Q: The target is the UPF0102 protein CBB71_15530, from Planctomycetota: MRFGSIDLSAPIGQRGEQAAAIYLRRKGLRIIAVNESDHAGEIDLIAIDRKTRSIIFIEVKTLRRQPPTSVVGGPSSTGSNQDHPADRVDGHKQRRITQAALRFLKRRGLLGHACRFDVVAVWWPDDSAGPAHVQHIENAFEATGDFQMWS

The starting minibinder is: MIIPEAWLLTLDPEELDDAYELYMVAAESREQLIEVARILARVARRRARRTRSPRFAREYRRLEREYRRRLRELRAQ

A model of the two together, with the target as the first chain:
Amino acid sequence: MRFGSIDLSAPIGQRGEQAAAIYLRRKGLRIIAVNESDHAGEIDLIAIDRKTRSIIFIEVKTLRRQPPTSVVGGPSSTGSNQDHPADRVDGHKQRRITQAALRFLKRRGLLGHACRFDVVAVWWPDDSAGPAHVQHIENAFEATGDFQMWS
Amino acid sequence: MIIPEAWLLTLDPEELDDAYELYMVAAESREQLIEVARILARVARRRARRTRSPRFAREYRRLEREYRRRLRELRAQ
């Protein structure tokens, strides 16, 4: 089972990806691929949202520290949407993810279909059985290259 | 939309159902939905016949039945 329970013996990055997948499924997304790679780059998770009919390319960032108060504070989701260093994906990484997404779409005959790029920050400060917090940042960055030409 | 059947024939049952859902989301017409259901049912049947795993064979046959049921529903609309 690719998306079963978290394997606590796995490296922290793989545990973070498993936690992200569990979180996203509870939000109603279906995970359709993990660690999709080619020579240009790798995509941590690929999901679909049946309600919006969109394909979502997801970068998972696992952080060995407590979430800052701004991420988990207050009753609102606004804390989870704030720009924090942990939820940034630099331009080189954005380009690599975009190229991997284009190749995925091309190989499956899905070029031109609606898609977006999300980040999931997984805050996991110690060796506990689960993360302290999972932060989902929708539309975290815009595609570069060919996707920008289509907008 | 181009459905890559050669790639689909390499998938285990869970991966095949993930691909089914992907193409059902991507389909933009009733005709495309029918095409997805028909192709995926054919692939599931071929995989059920070829696998050496009795568990996978059962899972592929379940998927084929599900996709054929969906195909019938789409054609009746």
């Amino acid at each position: 089972m690719r998306f079963g329970s978290i394997d606590l013996s796995a490296p922290i990055g793989q545990r973070g990806e498993q936690a992200a997948a569990i979180y996203l499924r509870r939000k109603g997304l279906r995970i359709i691929a993990v660690n999709e790679s080619d020579h240009a780059g790798e995509i941590d998770l690929i999901a679909i949202d049946r309600k919006t009919r969109s394909i979502i390319f997801i970068e998972v960032k696992t952080l060995r520290r407590q979430p800052p108060t701004s991420v988990v504070g207050g009753p609102s989701s606004t804390g989870s949407n704030q720009d924090h260093p942990a939820d940034r994906v630099d331009g080189h990484k954005q380009r690599r993810i975009t190229q991997a997404a284009l190749r995925f779409l091309k190989r499956r005959g899905l070029l031109g279909h609606a898609c977006r790029f999300d980040v999931v920050a997984v805050w996991w400060p110690d060796d506990s059985a689960g993360p302290a917090h999972v932060q989902h940042i929708e539309n975290a960055f815009e595609a570069t290259g060919d996707f920008q030409m289509w907008s | 939309m181009i459905i890559p059947e050669a790639w689909l024939l390499t998938l285990d049952p869970e991966e095949l159902d993930d691909a089914y859902e992907l193409y059902m989301v991507a389909a933009e017409s009733r005709e495309q939905l029918i095409e997805v259901a028909r192709i995926l049912a054919r692939v599931a049947r071929r995989r059920a016949r070829r696998t050496r795993s009795p568990r996978f064979a059962r899972e592929y046959r379940r998927l084929e039945r599900e996709y054929r049921r969906r195909l019938r529903e789409l054609r009746a609309q």

A: Every structure and binding effect here is a computed prediction, presumably a reasonable guess, and none is measured.

Q: Glu21, in the binder's second helix, lies against the target's Arg30 and forms salt bridges with it and Arg50. Any binding penalty from glutamate 21 to aspartate?

A: Yes, a predicted penalty. Asp21 keeps Arg30 but loses Arg50. The charge is the same, so the shorter side chain probably sits less comfortably between the arginines. The starting design remains the template, the best so far and the base for each change.

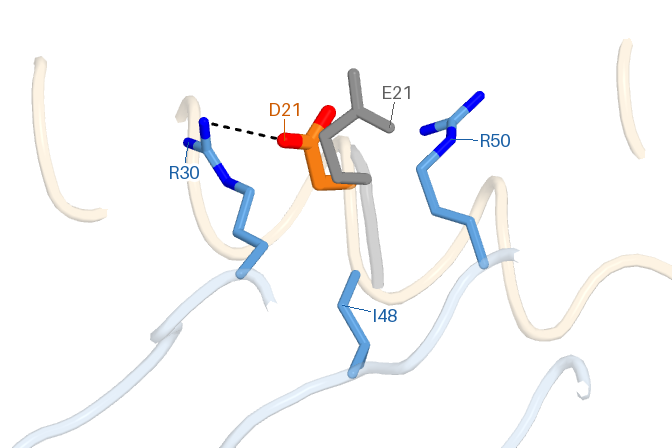
Glutamate 21 to aspartate, with the old side chain gray, the new one orange, and the target's Arg30, Ile48 and Arg50 blue. The close-ups each come from a single predicted structure, whose polar contacts are dashed; the description keeps to bonds found in a majority of the models.

Q: Binder Leu22, on the same helix, nestles against the target's Ile32, Ile55 and Leu110. Does leucine 22 to valine push affinity up or down?

A: Far down, in the prediction, with no reliable bound arrangement. Valine is hydrophobic too, but probably too short to fill this patch.

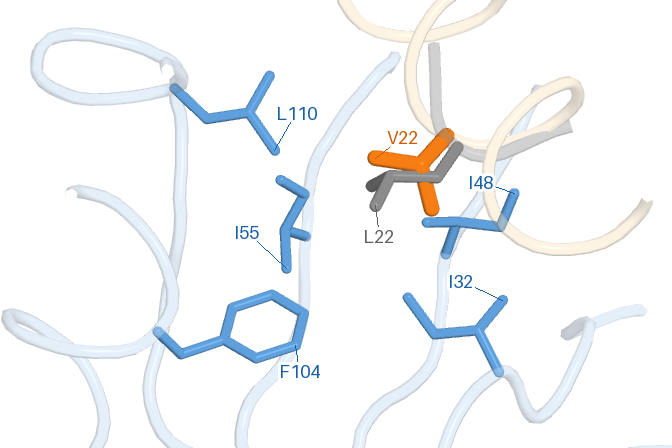
Leucine 22 to valine, beside the target's Ile32, Ile55 and Leu110.

Q: Binder Tyr23 rests on the target's Arg108 and Leu110 and hydrogen-bonds to the Arg108 backbone. After tyrosine 23 to glycine, does the binder attach better?

A: No, it is predicted to attach far less well. Gly23 makes no lasting contact, and binder Ile2, Pro4 and Ala26 lose their holds on the target's Gly109, Arg108 and His113. The ring likely steadies this whole side of the interface, and glycine may also loosen the helix.

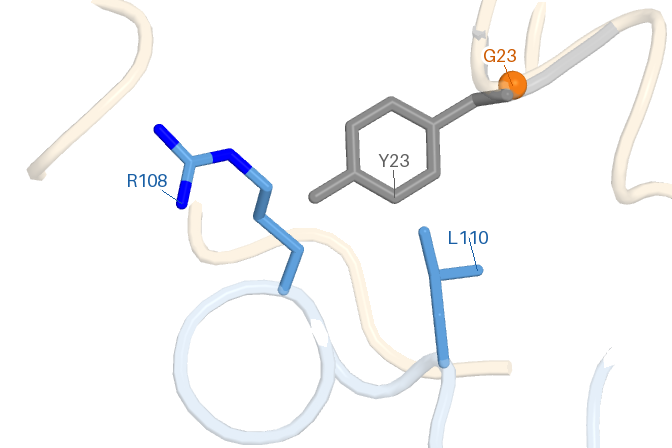
Tyrosine 23 to glycine, beside the target's Arg108 and Leu110.

Q: Binder Asp17, in the second helix, forms a salt bridge with the target's Arg30. Aspartate 17 to tyrosine: keep or toss?

A: Toss; modelled binding worsens. Tyr17 leans on Arg30 but has no charge to offer. Binder Asp18 also loses its bridge to the target's Arg2, and Glu21 its bridge to Arg30, suggesting that these charges work as a network.

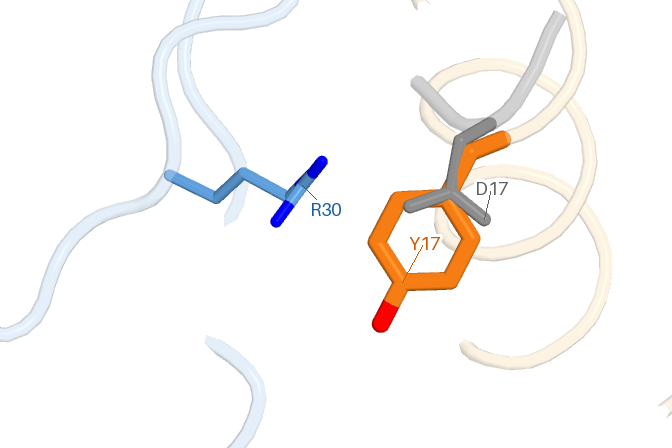
Aspartate 17 to tyrosine, beside the target's Arg30.

Q: Back to binder Leu22, against the target's Ile32, Ile55 and Leu110. Any penalty from leucine 22 to tyrosine?

A: Yes, a large predicted one, and the binder's placement becomes uncertain. A rigid ring with a polar tip probably fits this hydrophobic patch poorly.

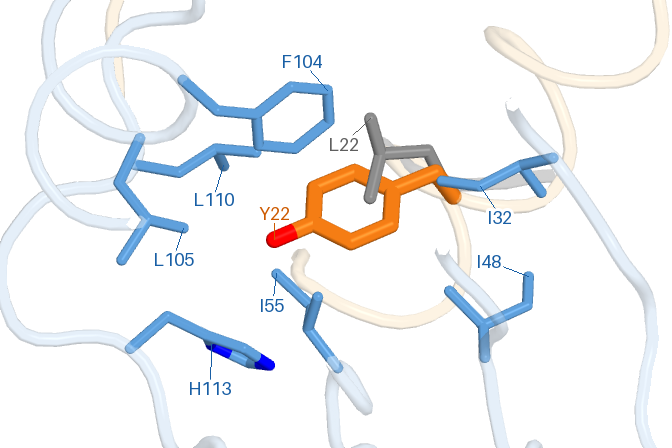
Leucine 22 to tyrosine on the template's pose, near the target's Ile32, Ile55, Phe104 and Leu110.

Q: In the binder's second helix, Glu14 grazes the target's Met1, Arg2 and Arg30. Val25 sits against Ile48, Arg50 and Arg53, and its backbone hydrogen-bonds to Arg53. Which way does affinity move with glutamate 14 to glutamine plus valine 25 to alanine?

A: Sharply down, as computed, with no dependable complex. Lost packing at position 25 is a plausible cause, but this design cannot separate the two changes.

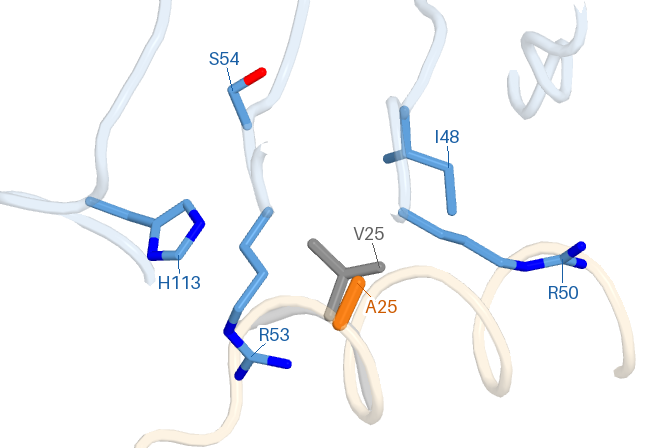
Valine 25 to alanine on the template's pose, near the target's Ile48, Arg50 and Arg53.

Q: Binder Glu14 only skims the target, while Glu21 bridges the target's Arg30 and Arg50. Is attachment better after glutamate 14 to glutamine with glutamate 21 to aspartate?

A: No, the prediction is weaker. Gln14 still brushes Arg2 and Arg30, and this time Asp21 keeps both bridges, so a missing bridge cannot be aspartate's whole problem. Since Gln14 appears here without a large drop, suspicion for the previous design falls on Ala25.

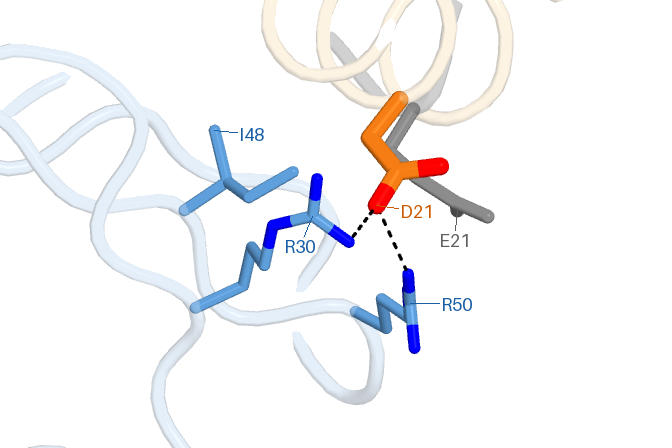
Glutamate 21 to aspartate, beside the target's Arg30, Ile48 and Arg50.

Q: Ile2, in the binder's opening loop, shares a backbone hydrogen bond with the target's Gly109, and Leu22 occupies the hydrophobic patch. Isoleucine 2 to valine with leucine 22 to phenylalanine: keep or toss?

A: Toss; predicted binding is far worse, with no trustworthy placement. A stiff ring at 22 is the likelier culprit, given the tyrosine result, though Val2 may contribute.

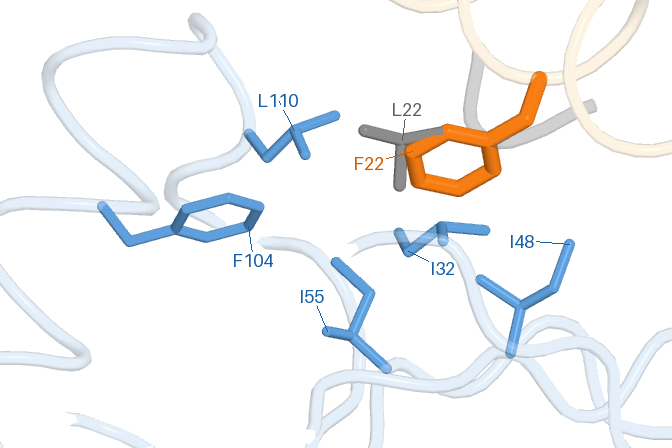
Leucine 22 to phenylalanine, near the target's Ile32, Ile55, Phe104 and Leu110.

Q: Binder Tyr23 touches the target's Leu110 and Arg108 and hydrogen-bonds to the latter's backbone. Does tyrosine 23 to phenylalanine cost any binding?

A: Yes, the prediction shows a cost, though less than for glycine. Phe23 stays on Arg108 but loses the hydrogen bond and Leu110, and binder Ile2 loses its bond to Gly109. The hydroxyl apparently holds the ring in position.

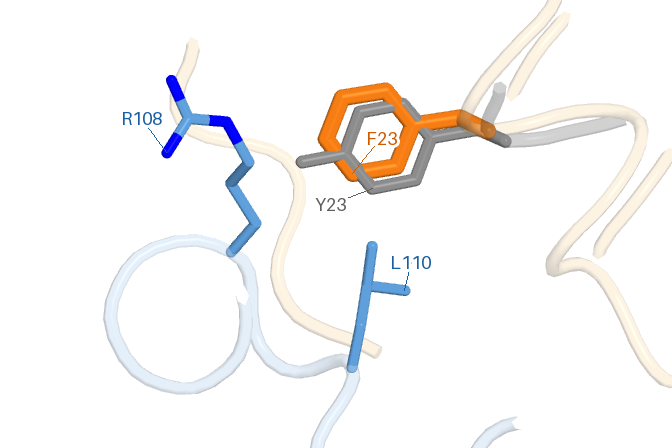
Tyrosine 23 to phenylalanine, beside the target's Arg108 and Leu110.

Q: Again take binder Leu22, on the target's Ile32, Ile55 and Leu110. Does leucine 22 to methionine raise or lower affinity?

A: It raises predicted affinity. Met22 keeps Ile32 and Leu110, gives up Ile55, and reaches Ile48, Phe104 and Arg108, although binder Ile2 loses its bond to Gly109. A long, flexible, unbranched side chain can probably follow a pocket that valine underfills and rings fit badly. This becomes the template.

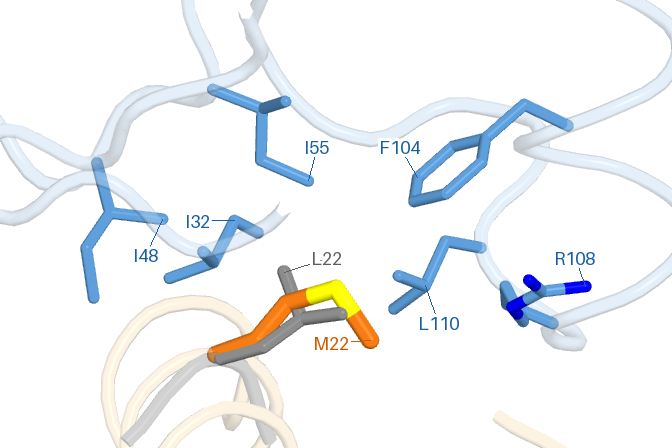
Leucine 22 to methionine, among the target's Ile32, Ile48, Ile55, Phe104, Arg108 and Leu110.

Q: Binder Ile2 now only brushes the target's Arg108 and Gly109. Does the binder hold on better after isoleucine 2 to leucine?

A: No, about as before, by the prediction. Leu2 is just as marginal, so reshaping it probably matters little. The template keeps Ile2.

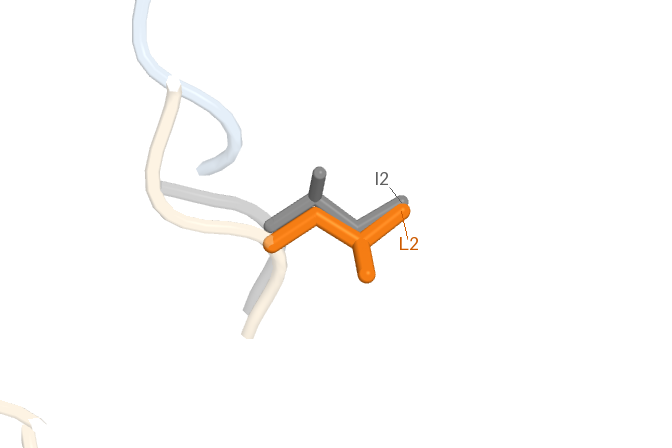
Isoleucine 2 to leucine, with no target residue close enough to draw.

Q: Binder Val25 lies against the target's Ile48, Arg50, Arg53 and Ser54, with a backbone bond to Arg53. Valine 25 to alanine by itself: keep or toss?

A: Toss; computed binding is far worse, and no convincing complex forms. Alanine could still make the backbone bond, so the loss probably lies in side-chain packing against Ile48 and the arginines' nonpolar stems.

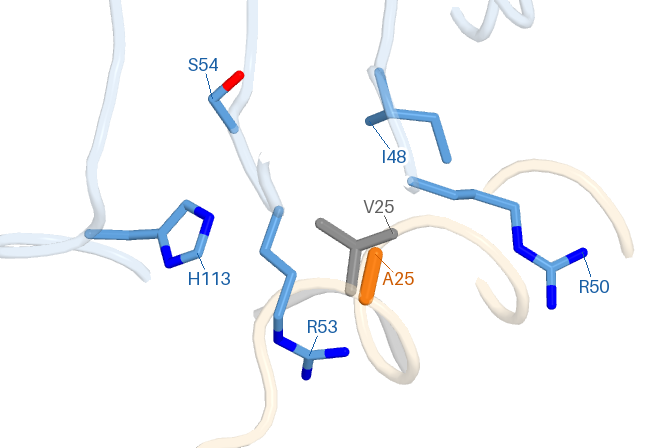
Valine 25 to alanine on the template's pose, near the target's Ile48, Arg50, Arg53 and Ser54.

Q: Trp7, in the binder's first helix, rests on the target's Arg108, as does Tyr23, which also bonds to its backbone and touches Leu110. Any penalty from tryptophan 7 to tyrosine with tyrosine 23 to tryptophan?

A: Yes, a heavy predicted penalty, leaving the binding position in doubt. The rings around Arg108 seem not to be interchangeable. Position 23 loses its hydroxyl and gains bulk, but either change could be responsible.

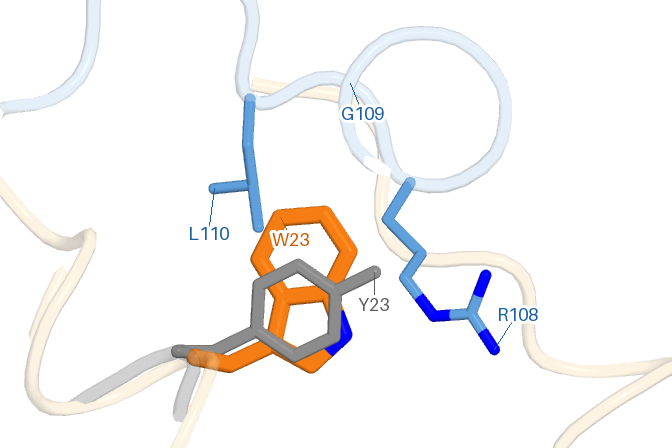
Tyrosine 23 to tryptophan, beside the target's Arg108, Gly109 and Leu110.

Q: Glu15, in the binder's second helix, has only a glancing contact with the target's Arg2. Does glutamate 15 to glutamine send affinity up or down?

A: Up, in the prediction. Gln15 has no consistent target contact, so the contacts don't explain the gain. Removing a charge from an acidic stretch might ease repulsion within the helix. The template now carries Gln15 and Met22.

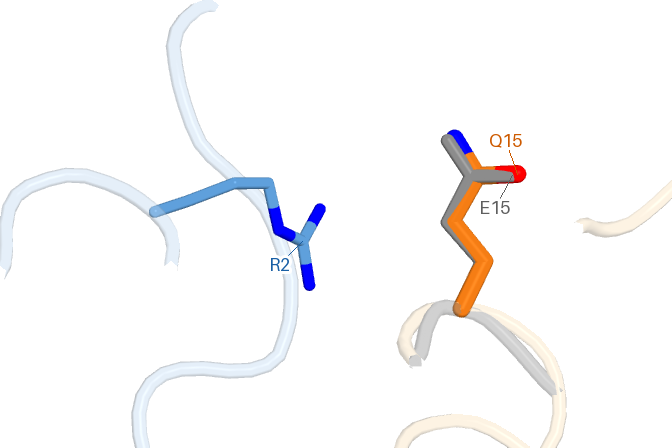
Glutamate 15 to glutamine, near the target's Arg2.

Q: Binder Ile2 skims the target's Arg108 and Gly109, and Glu21 bridges Arg30 and Arg50. Is attachment better after isoleucine 2 to valine with glutamate 21 to aspartate?

A: No, it is predicted to be much weaker. Yet Val2 restores the backbone bond to Gly109, and Asp21 keeps both bridges while adding the target's Ile48. These contacts don't account for the drop. Asp21 has already scored poorly alone, but Val2's share is unknown.

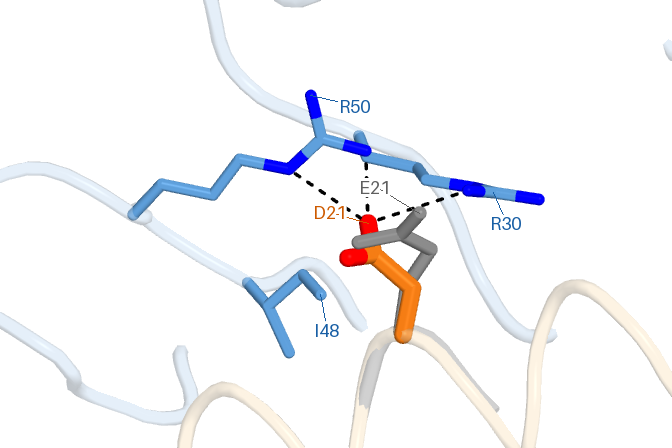
Glutamate 21 to aspartate, near the target's Arg30, Ile48 and Arg50.

Q: Binder Asp17 pairs with the target's Arg30, while Asp18 pairs with Arg2 and Arg30 and touches Ile32. Aspartate 17 to serine with aspartate 18 to serine: keep or toss?

A: Toss; expected binding falls steeply, and the binder has no well-defined position. Serine is polar but uncharged, so it probably cannot replace the salt bridges. The changes' separate effects are unresolved.

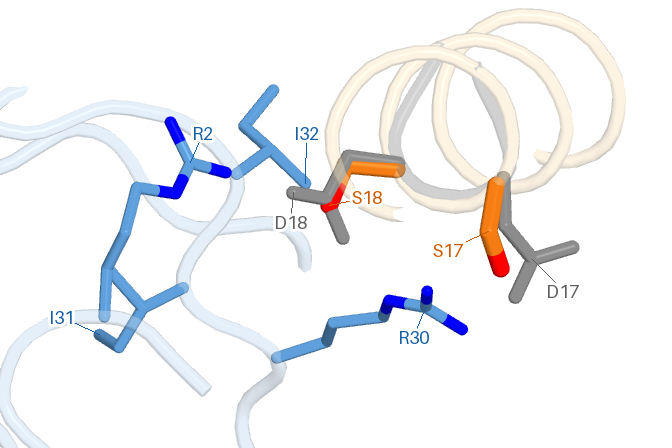
Aspartate 17 to serine and aspartate 18 to serine on the template's pose, near the target's Arg2, Arg30 and Ile32.

Q: Binder Val25 meets the target's Ile48, Arg50, Arg53 and Ser54, and Glu28, in the loop after the second helix, grazes Arg53. Any penalty from valine 25 to isoleucine with glutamate 28 to aspartate?

A: None; it's a predicted bonus. Ile25 keeps valine's partners and backbone bond, Asp28 forms a salt bridge with Arg53, and binder Met22 gains the target's Ile55. Fuller packing, a better-placed charge, or both could be responsible. Both changes enter the template.

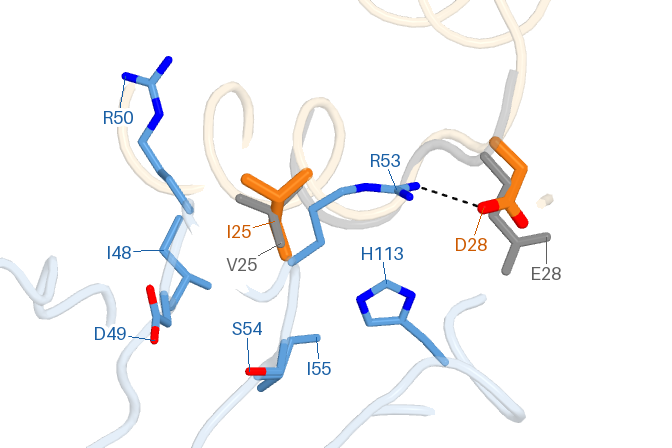
Valine 25 to isoleucine and glutamate 28 to aspartate, near the target's Ile48, Arg50, Arg53 and Ser54.

Q: Ala26, at the end of the binder's second helix, touches the target's His113. Which way does alanine 26 to methionine push affinity?

A: A long way down, as modelled. Met26 keeps His113 and adds Ile48, Arg53, Ile55 and Leu110, and binder Ile2 regains Gly109. But at the helix's other end, binder Glu14 loses the target's Met1 and Arg2, and Asp17 loses Arg30. The extra bulk may tilt the helix, so more local contact need not mean a better fit.

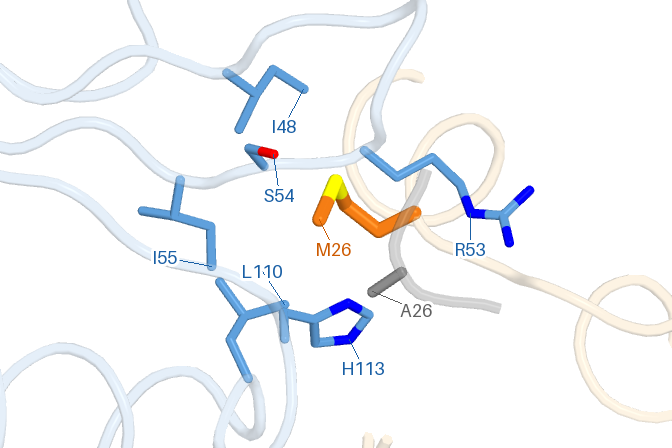
Alanine 26 to methionine, among the target's Ile48, Arg53, Ile55, Leu110 and His113.

Q: Binder Asp18 bridges the target's Arg2 and Arg30 and lies against Ile32. Does the binder attach better after aspartate 18 to isoleucine?

A: No, far less well in the prediction, with no credible bound arrangement. Isoleucine might suit Ile32, but it likely leaves both arginines without a needed charged partner.

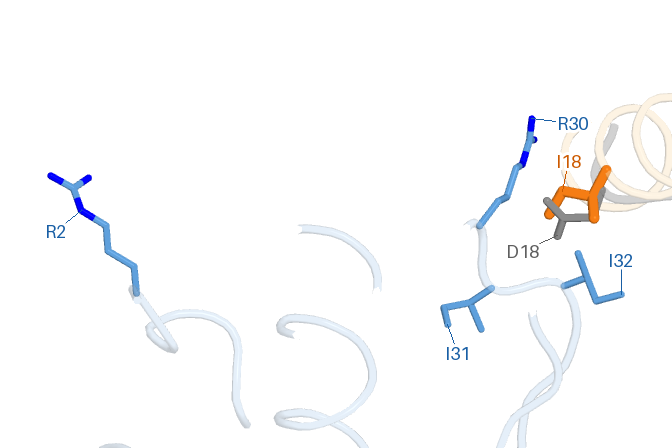
Aspartate 18 to isoleucine on the template's pose, near the target's Arg2, Arg30 and Ile32.

Q: Which design is best overall?

A: The template with Gln15, Met22, Ile25 and Asp28. It is predicted to bind far better than the start, with a confidently modelled interface.

Its sequence is: MIIPEAWLLTLDPEQLDDAYEMYMIAADSREQLIEVARILARVARRRARRTRSPRFAREYRRLEREYRRRLRELRAQ

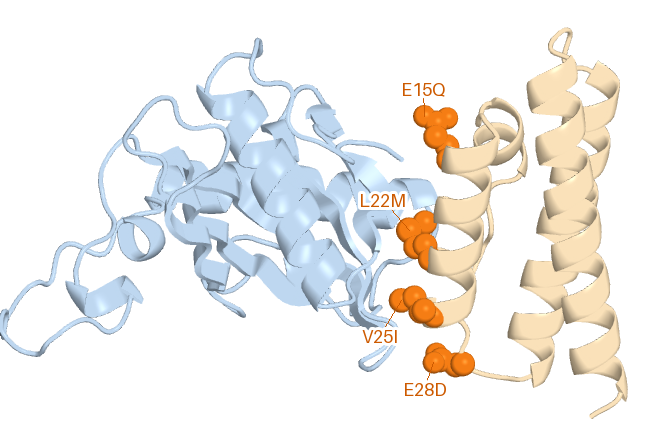
The final complex, with the target pale blue, the binder pale orange, and side chains that differ from the start as orange spheres.

Q: What does this target want from a binder?

A: The predictions favor a helix with a hydrophobic center flanked by acidic residues. Binder position 22 does best with flexible methionine, reaching the target's Ile32, Ile48, Ile55, Phe104 and Leu110. Position 25 needs a branched hydrophobic side chain against Ile48, and position 26 does better small. Tyr23 supplies both a ring and a hydroxyl at the target's Arg108, with binder Pro4 and Trp7 alongside.

Binder Asp17, Asp18 and the longer Glu21 serve the target's Arg2, Arg30 and Arg50. Asp28 pairs with Arg53, though its benefit is not separated from Ile25's. Neutral glutamine is favored at 15, for reasons the contacts don't show.

The predictions argue against valine or rings at 22, replacing Tyr23, alanine at 25, bulk at 26, shortening Glu21, and removing the charge at 17 or 18.